The binder covers a largely helical face of a ribosomal L7/L12-like protein from Nocardiopsaceae, where a patch of aliphatic side chains lies among lysines, an arginine and a short polar loop. It is a 93-residue minibinder and meets this surface with its first and fourth helices.

Target sequence: MVVAVAGLFDRLLGGSQGPTPLTEEAIDEARLLIAEDKPIQAIKAIREHTGMGLVEAKSVADAIAEGRPVPGAPVANLADRARELRDQDRIADAVRLVATETGMTEDEAARFIGSLD

Starting binder sequence: SGPTLLEAVEQLFELMLELIDMENPSEAEILAQKKKIKAAIEYILDNFPISEKLRKKLEKKAKILMVSDATQKVLFEISEILFAIFKEDAANQ

The two are predicted to dock like this:
Amino acid sequence: MVVAVAGLFDRLLGGSQGPTPLTEEAIDEARLLIAEDKPIQAIKAIREHTGMGLVEAKSVADAIAEGRPVPGAPVANLADRARELRDQDRIADAVRLVATETGMTEDEAARFIGSLD
Amino acid sequence: SGPTLLEAVEQLFELMLELIDMENPSEAEILAQKKKIKAAIEYILDNFPISEKLRKKLEKKAKILMVSDATQKVLFEISEILFAIFKEDAANQ
């Protein structure tokens, strides 16, 4: 990321104009490519979707391949995953997911999950 | 004024993508692209400080690329070495 983030923030007041956020759709595409043994294409797809640098895109692809938390994954994707676990009556798993991905406490994660539709 | 290490690695990655994305390429087209990739590797080896361990790994994979039918596997292995080179360079800054 070579964009002057602070300058963009100041110009746009109340929002960031940084690279396109990493969406669930981009993560799912990259995951499929990695499952097809096409990790270089996965890196390309991440870069094309987000505009992020090569090193950052490689880090995202590695996280996907290793089953680790994806850097910069959207909160909406997290909420959907947490809701799915909650709907399966896997509350402890949902709490652990949210706490791990966000760094919030398990009490805060439980409240977050309780607020989901 | 030449490119930075990061810029050189990014340019090399784009050459790899061009090879991977070719539709029904001829043997001559494949070879020409592999030569461009090898030349970009040689540029990095010649112009940036690289540990002897990683230098030898990259040189070996560049030679294998020229004769291998398993192109995607070799390109991925090359990419792993390039990222290791970049990490060592960043650590030494």
């Amino acid at each position: 990321m070579v964009v002057a983030v602070a300058g963009l923030f100041d110009r746009l007041l109340g929002g960031s104009q940084g690279p396109t956020p990493l969406t669930e759709e981009a993560i799912d595409e990259a995951r499929l490519l990695i499952a097809e043994d096409k990790p270089i294409q996965a890196i390309k797809a991440i870069r094309e979707h987000t505009g992020m640098g090569l090193v950052e895109a490689k880090s995202v692809a590695d996280a996907i391949a290793e089953g680790r938390p994806v850097p910069g994954a959207p909160v909406a994707n997290l909420a959907d995953r947490a809701r799915e676990l909650r709907d399966q009556d896997r509350i402890a798993d949902a709490v652990r997911l949210v706490a791990t991905e966000t760094g919030m406490t398990e009490d805060e994660a439980a409240r977050f999950i309780g607020s989901l539709d | 004024s030449g490119p930075t290490l990061l810029e050189a690695v990014e340019q090399l990655f784009e050459l790899m993508l061009e090879l991977i994305d070719m539709e029904n390429p001829s043997e001559a087209e494949i070879l020409a692209q592999k030569k461009k990739i090898k030349a970009a590797i040689e540029y990095i080896l010649d112009n940036f400080p690289i540990s002897e361990k990683l230098r030898k790994k990259l040189e070996k994979k560049a030679k294998i690329l020229m004769v291998s039918d398993a192109t995607q596997k070799v390109l991925f292995e090359i990419s792993e070495i390039l990222f290791a080179i970049f990490k060592e360079d960043a650590a030494n800054q």

From helix 1, Glu10, Phe13, Leu17 and Ile20 spread over the target patch around Ile40, Ile43 and Leu54, while Glu14 and Asp21 pair with target Arg47 and Lys44. From helix 4, Phe76 rests on target Pro39 and Ile40, Phe83 and Phe86 gather around target Val55, and Glu80 pairs with target Lys58. Every structure and every statement about binding here comes from computation, not experiment. Each mutant is compared with its parent, the best binder design up to that point.

## Glu14→Ser

Glu14→Ser, in helix 1, leaves predicted affinity essentially unchanged. Serine gives up the salt bridge to target Arg47 and finds no lasting partner, but binder Glu10, one turn away, takes over the arginine. That exchange probably covers the loss. The parent is retained.

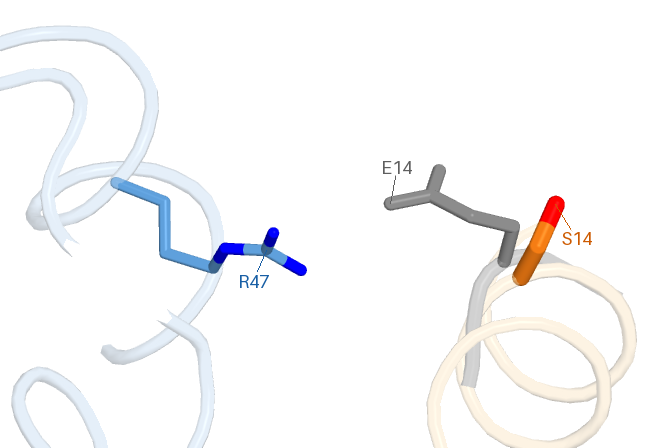
Glu14→Ser beside target Arg47, with the old side chain in gray, the new one in orange and the target in blue. Here and below, any dashes link polar atoms that lie close in one sampled model; some don't hold up in repeat predictions, and the text doesn't count them.

## Phe13→Val

With Phe13→Val, the design is far less likely to bind, by the model. The parent's ring extends from helix 1 to target Ile40, Ile43 and Leu54, whereas the mutant cannot be placed reliably. Valine is presumably too short to span this hydrophobic patch.

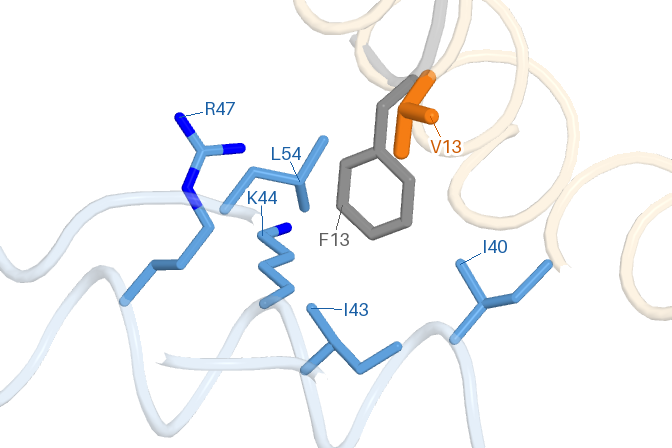
Phe13→Val, laid onto the parent's pose, with target Ile40, Ile43 and Leu54.

## Glu14→Tyr

Predicted affinity decreases with Glu14→Tyr. The charge that pairs with target Arg47 is gone, and no dependable complex emerges. Since serine is tolerated here, the bulk of the ring is a likelier cause than the missing charge.

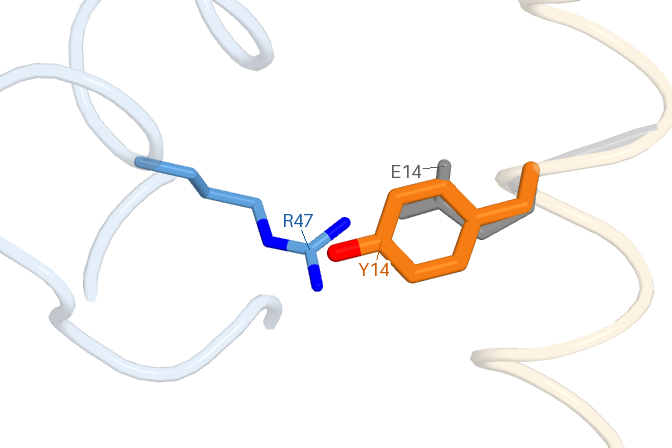
Glu14→Tyr, laid onto the parent's pose, near target Arg47.

## Ile20→Leu

The Ile20→Leu mutant is more likely to bind, by the model, and becomes the parent. Isoleucine touches target Ile40 and Gln41 from helix 1; leucine keeps only Ile40, and Gln41 forms a hydrogen bond with binder Gln72. Moving the side-chain branch outward may make room for this polar pairing, which would offset binder Phe83 losing touch with target Val55.

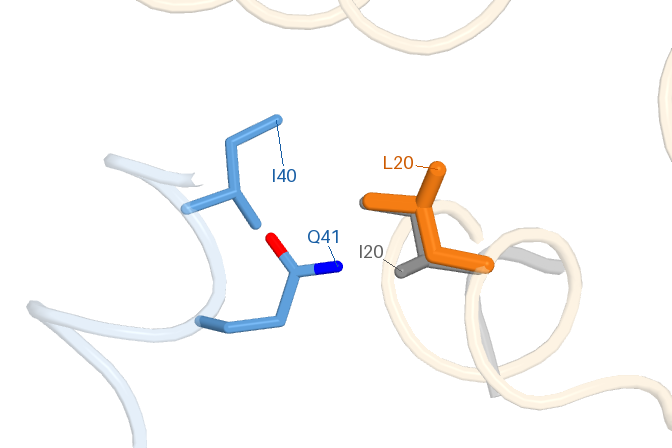
Ile20→Leu with target Ile40 and Gln41.

## Leu20→Val

Leu20→Val decreases predicted affinity. Valine touches target Ile40 and Gln41 and adds a backbone hydrogen bond to the latter, while binder Gln72, Leu75 and Phe83 also gain contacts. These additions do not explain the decline, though leucine's shape may simply fit better.

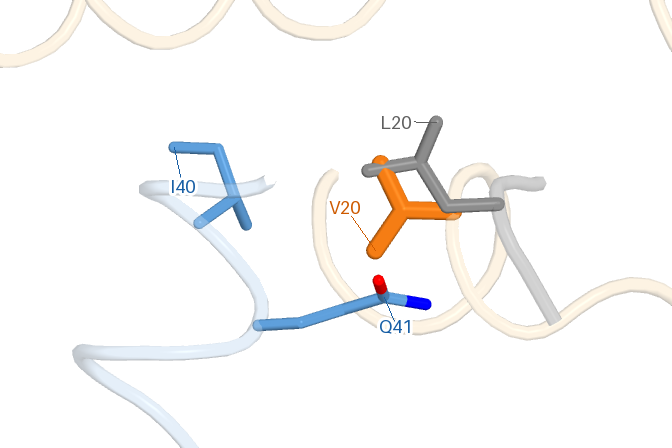
Leu20→Val with target Ile40 and Gln41.

## Phe13→Leu and Phe83→Asp

Combining Phe13→Leu with Phe83→Asp decreases predicted affinity sharply. Both contact helices lose a ring that lies against target Leu54, and the model finds no convincing arrangement. Leucine offers less surface and aspartate brings charge to a nonpolar contact, so either could be responsible.

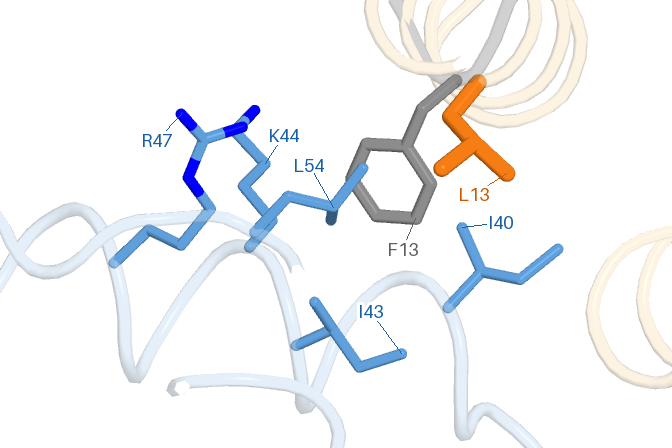
Phe13→Leu, laid onto the parent's pose, with target Ile40, Ile43 and Leu54.

## Leu17→Tyr and Phe83→Tyr

A mutant carrying Leu17→Tyr and Phe83→Tyr is less likely to bind, by the model. Tyr17 keeps leucine's contacts with target Ile40 and Lys44, but Tyr83 leaves target Leu54 and holds only Lys58. Binder Phe13 also withdraws from target Ile40 and Ile43, while binder Gln72 reaches target Pro39. This mutant alone cannot show which tyrosine is costly.

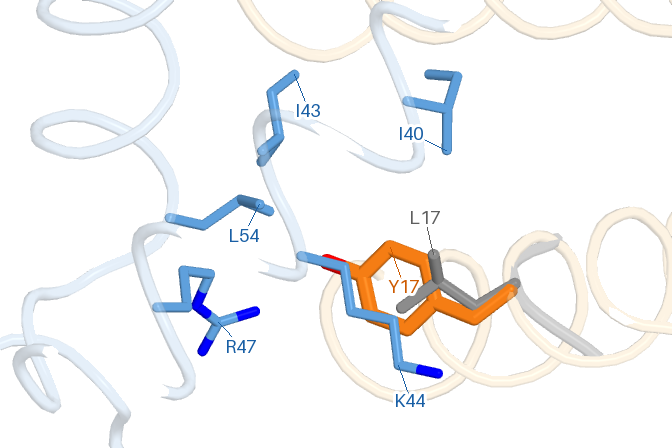
Leu17→Tyr near target Ile40 and Lys44, with the parent laid onto the mutant's pose.

## Glu10→Leu and Phe13→Glu

Predicted affinity decreases greatly when Glu10→Leu accompanies Phe13→Glu. Both original residues lean on target Leu54, and the mutant has no well-defined placement. A carboxylate facing the hydrophobic patch should be expensive to strip of water, although the loss of the acid at binder position 10 may also count.

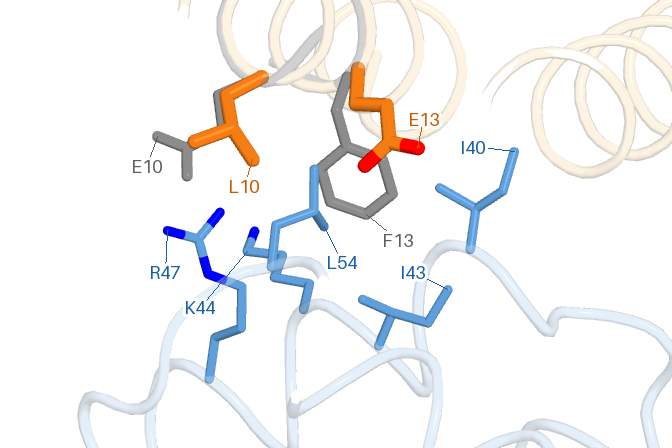
Glu10→Leu and Phe13→Glu, laid onto the parent's pose, with target Ile40, Ile43, Arg47 and Leu54.

## Phe13→Ser

Phe13→Ser makes the design much less likely to bind, by the model. A small hydroxyl group replaces the ring covering target Ile40, Ile43 and Leu54, and the binder's position becomes uncertain. Together with valine, serine suggests that this site needs a large nonpolar surface.

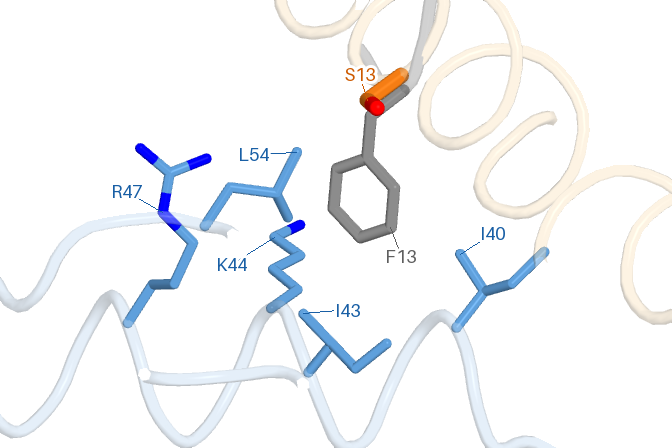
Phe13→Ser, laid onto the parent's pose, with target Ile40, Ile43 and Leu54.

## Val9→Ile and Leu75→His

Together, Val9→Ile and Leu75→His decrease predicted affinity. Before and after mutation, position 9 in helix 1 only grazes target Leu54, and position 75 in helix 4 only brushes target Ile40. Such marginal contacts leave the result unexplained.

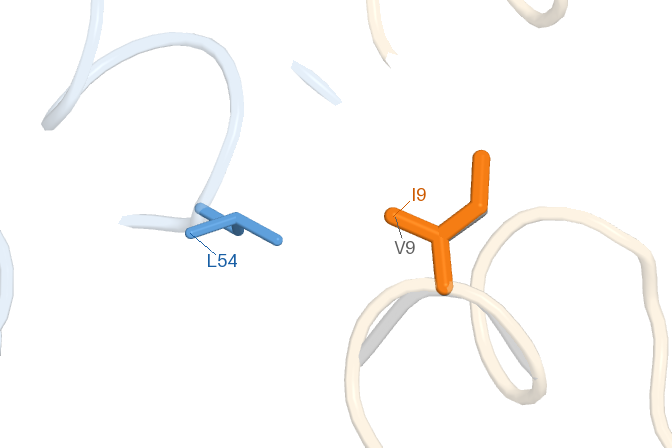
Val9→Ile near target Leu54, with the parent laid onto the mutant's pose.

## Glu10→Met

Glu10→Met brings a large decrease in predicted affinity. Glutamate lies against target Leu54, and although methionine could in principle do the same, no trustworthy complex results. The carboxylate probably matters, given the positive charge of target Arg47 nearby.

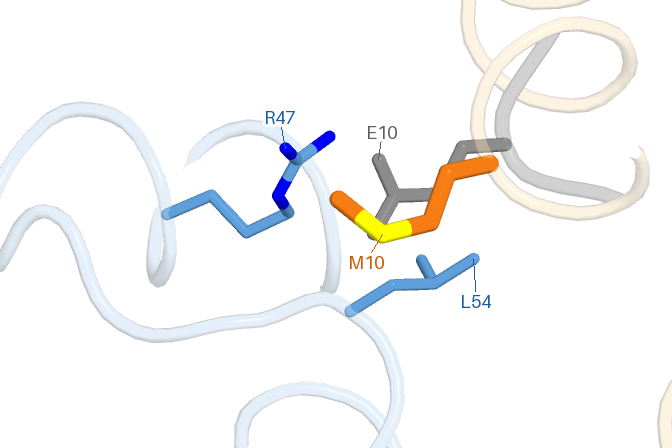
Glu10→Met with target Arg47 and Leu54.

## Glu10→Val

The Glu10→Val mutant is less likely to bind, by the model. Valine preserves the contact with target Leu54, and binder Gln72 and Phe83 pick up target Pro39 and Val55, respectively. As with methionine, nonpolar character seems a poor substitute for the acid.

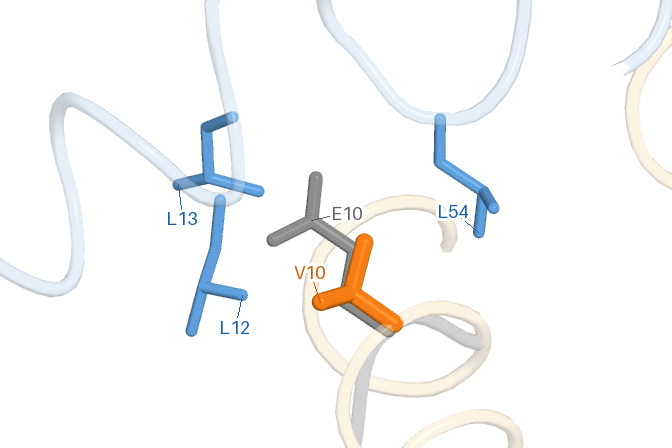
Glu10→Val near target Leu12, Leu13 and Leu54, with the parent laid onto the mutant's pose.

## Leu17→Tyr

On its own, Leu17→Tyr increases predicted affinity, and it joins Leu20 in the parent. Tyrosine lies on target Ile40 and Lys44 as leucine does, perhaps covering them more broadly. Binder Phe83 regains target Val55, while binder Phe13 gives up target Ile40 and Ile43.

The earlier double tyrosine mutant differs from this one only by Phe83→Tyr, which therefore accounts for its decline. A hydroxyl at that position may be ill suited to the neighborhood of target Leu54.

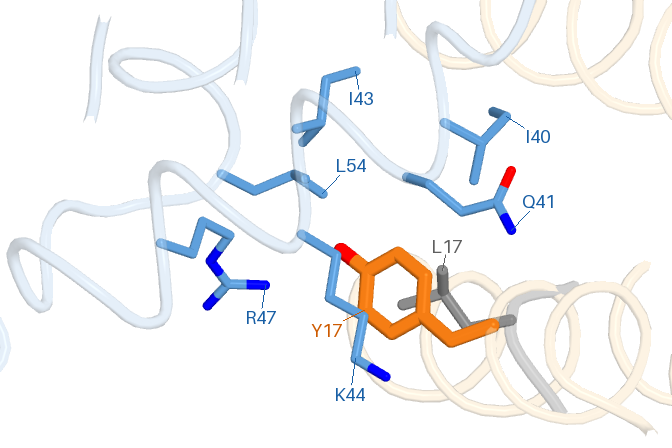
Leu17→Tyr with target Ile40, Lys44 and Arg47.

## Gln72→Ser and Leu75→Phe

With Gln72→Ser and Leu75→Phe in helix 4, predicted affinity decreases. Glutamine lies along target Lys38 and Pro39 and hydrogen-bonds to Gln41, whereas serine bonds only to the backbone of target Asp37. Phe75 makes fuller contact with target Ile40. The lost glutamine contacts may outweigh these gains, but the two effects cannot be separated.

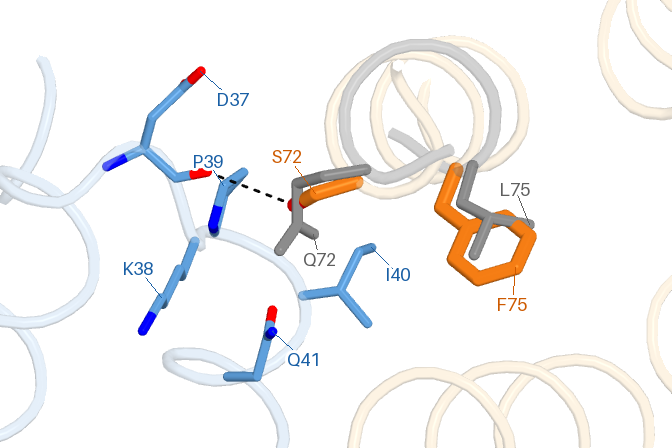
Gln72→Ser and Leu75→Phe with target Asp37 through Gln41.

## Gln72→Asn and Glu80→Arg

Gln72→Asn with Glu80→Arg gives a mutant far less likely to bind, by the model. The shorter amide loses the hydrogen bond to target Gln41 and merely skims the surface. Arg80 forfeits the salt bridge to target Lys58 and forms no stable pair with nearby target Asp62. Helix 4 thus loses polar anchors at both positions, and either loss could contribute.

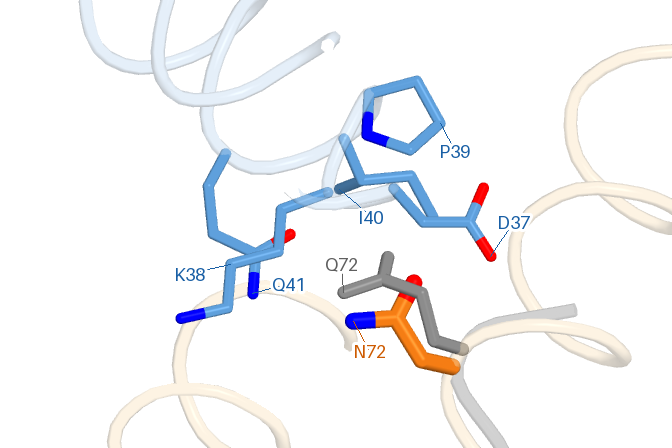
Gln72→Asn with target Asp37 through Gln41.

## Leu20→Met

Predicted affinity decreases with Leu20→Met. In this parent leucine touches both target Ile40 and Gln41. Methionine does too, adding a backbone hydrogen bond to Gln41, and binder Leu75 settles against Ile40. The contacts offer no clear cause; ordering a more flexible side chain is one possible cost.

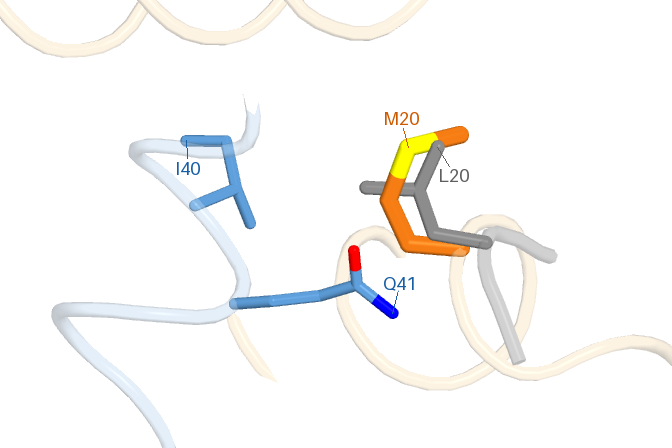
Leu20→Met with target Ile40 and Gln41.

## Glu10→Asp and Phe76→Asn

The mutant with Glu10→Asp and Phe76→Asn is far more likely to bind, by the model, and both mutations are carried forward. Asp10 leaves target Leu54 but keeps the salt bridge to Arg47 that glutamate makes in this parent. Asn76 stays against target Pro39, as the ring does, and adds hydrogen bonds to the side chain and backbone of target Asp37. Further along helix 4, Ser79 meets target Ile40, and Phe83 trades target Val55 for Ile43.

A small amide plausibly suits the polar loop and lets the helix settle differently. Neither mutation is tested alone, however, so the credit belongs to the pair.

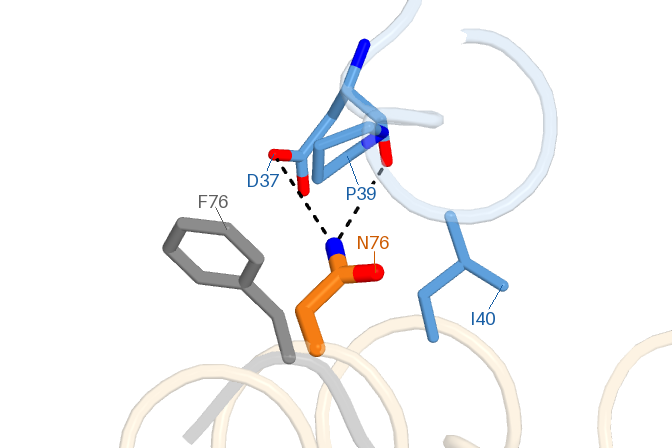
Phe76→Asn with target Asp37, Pro39 and Ile40.

## Val67→Lys

The Val67→Lys mutant is about as likely to bind as its parent, by the model. Neither side chain makes a lasting contact with the target from this site in helix 3, which probably explains the indifference. The mutation is not kept.

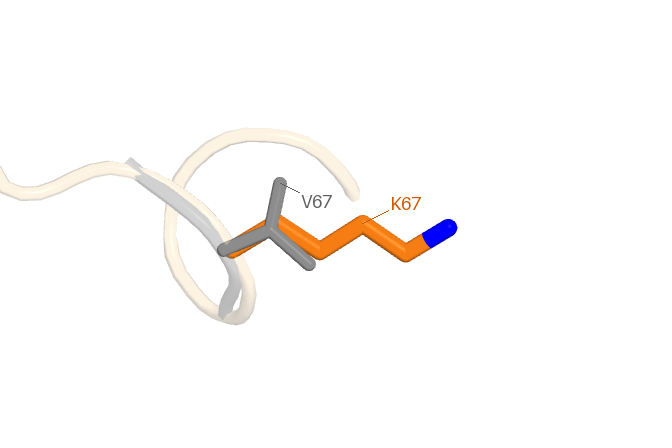
Val67→Lys, with no target residue close enough to be drawn.

## What the surface favors

The best design carries Glu10→Asp, Leu17→Tyr, Ile20→Leu and Phe76→Asn. Its predicted affinity is far above that of the starting binder, and its interface is modelled with confidence.

Final binder sequence: SGPTLLEAVDQLFELMYELLDMENPSEAEILAQKKKIKAAIEYILDNFPISEKLRKKLEKKAKILMVSDATQKVLNEISEILFAIFKEDAANQ

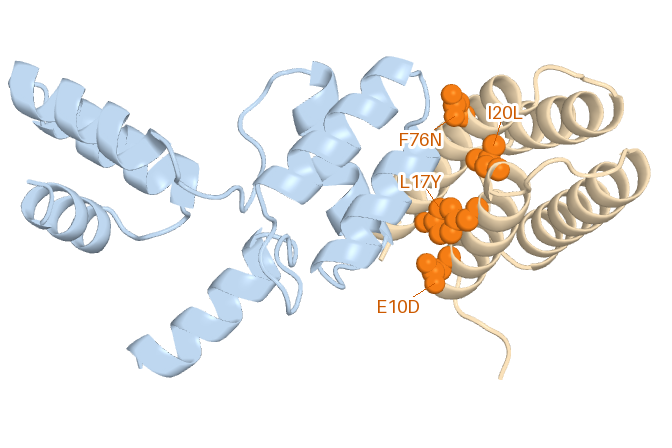
The final complex, with the target in pale blue, the binder in pale orange and side chains that differ from the start as orange spheres.

The predictions favor an aromatic center: Phe13 on target Leu54, Phe83 across target Ile43, Leu54 and Lys58, and Tyr17 over target Ile40 and Lys44, with a hydrogen bond to Arg47. Beside target Ile40 and Gln41, binder position 20 does better with leucine than with isoleucine, valine or methionine. Binder Met16 and Phe86 extend the nonpolar cover, though neither is varied.

Around this center, the predictions favor polar groups matched to the target's rim. Binder Asp10, Asp21 and Glu80 face target Arg47, Lys44 and Lys58, and the amides of binder Gln72 and Asn76 reach target Gln41 and Asp37. Of these, only position 10 is probed by single mutations.

The changes to avoid, by the model, are a small residue at binder position 13, a nonpolar one at 10, and tyrosine at 14 or 83. Shortening Gln72 and reversing the charge at 80 are also suspect, though only on the evidence of paired mutations.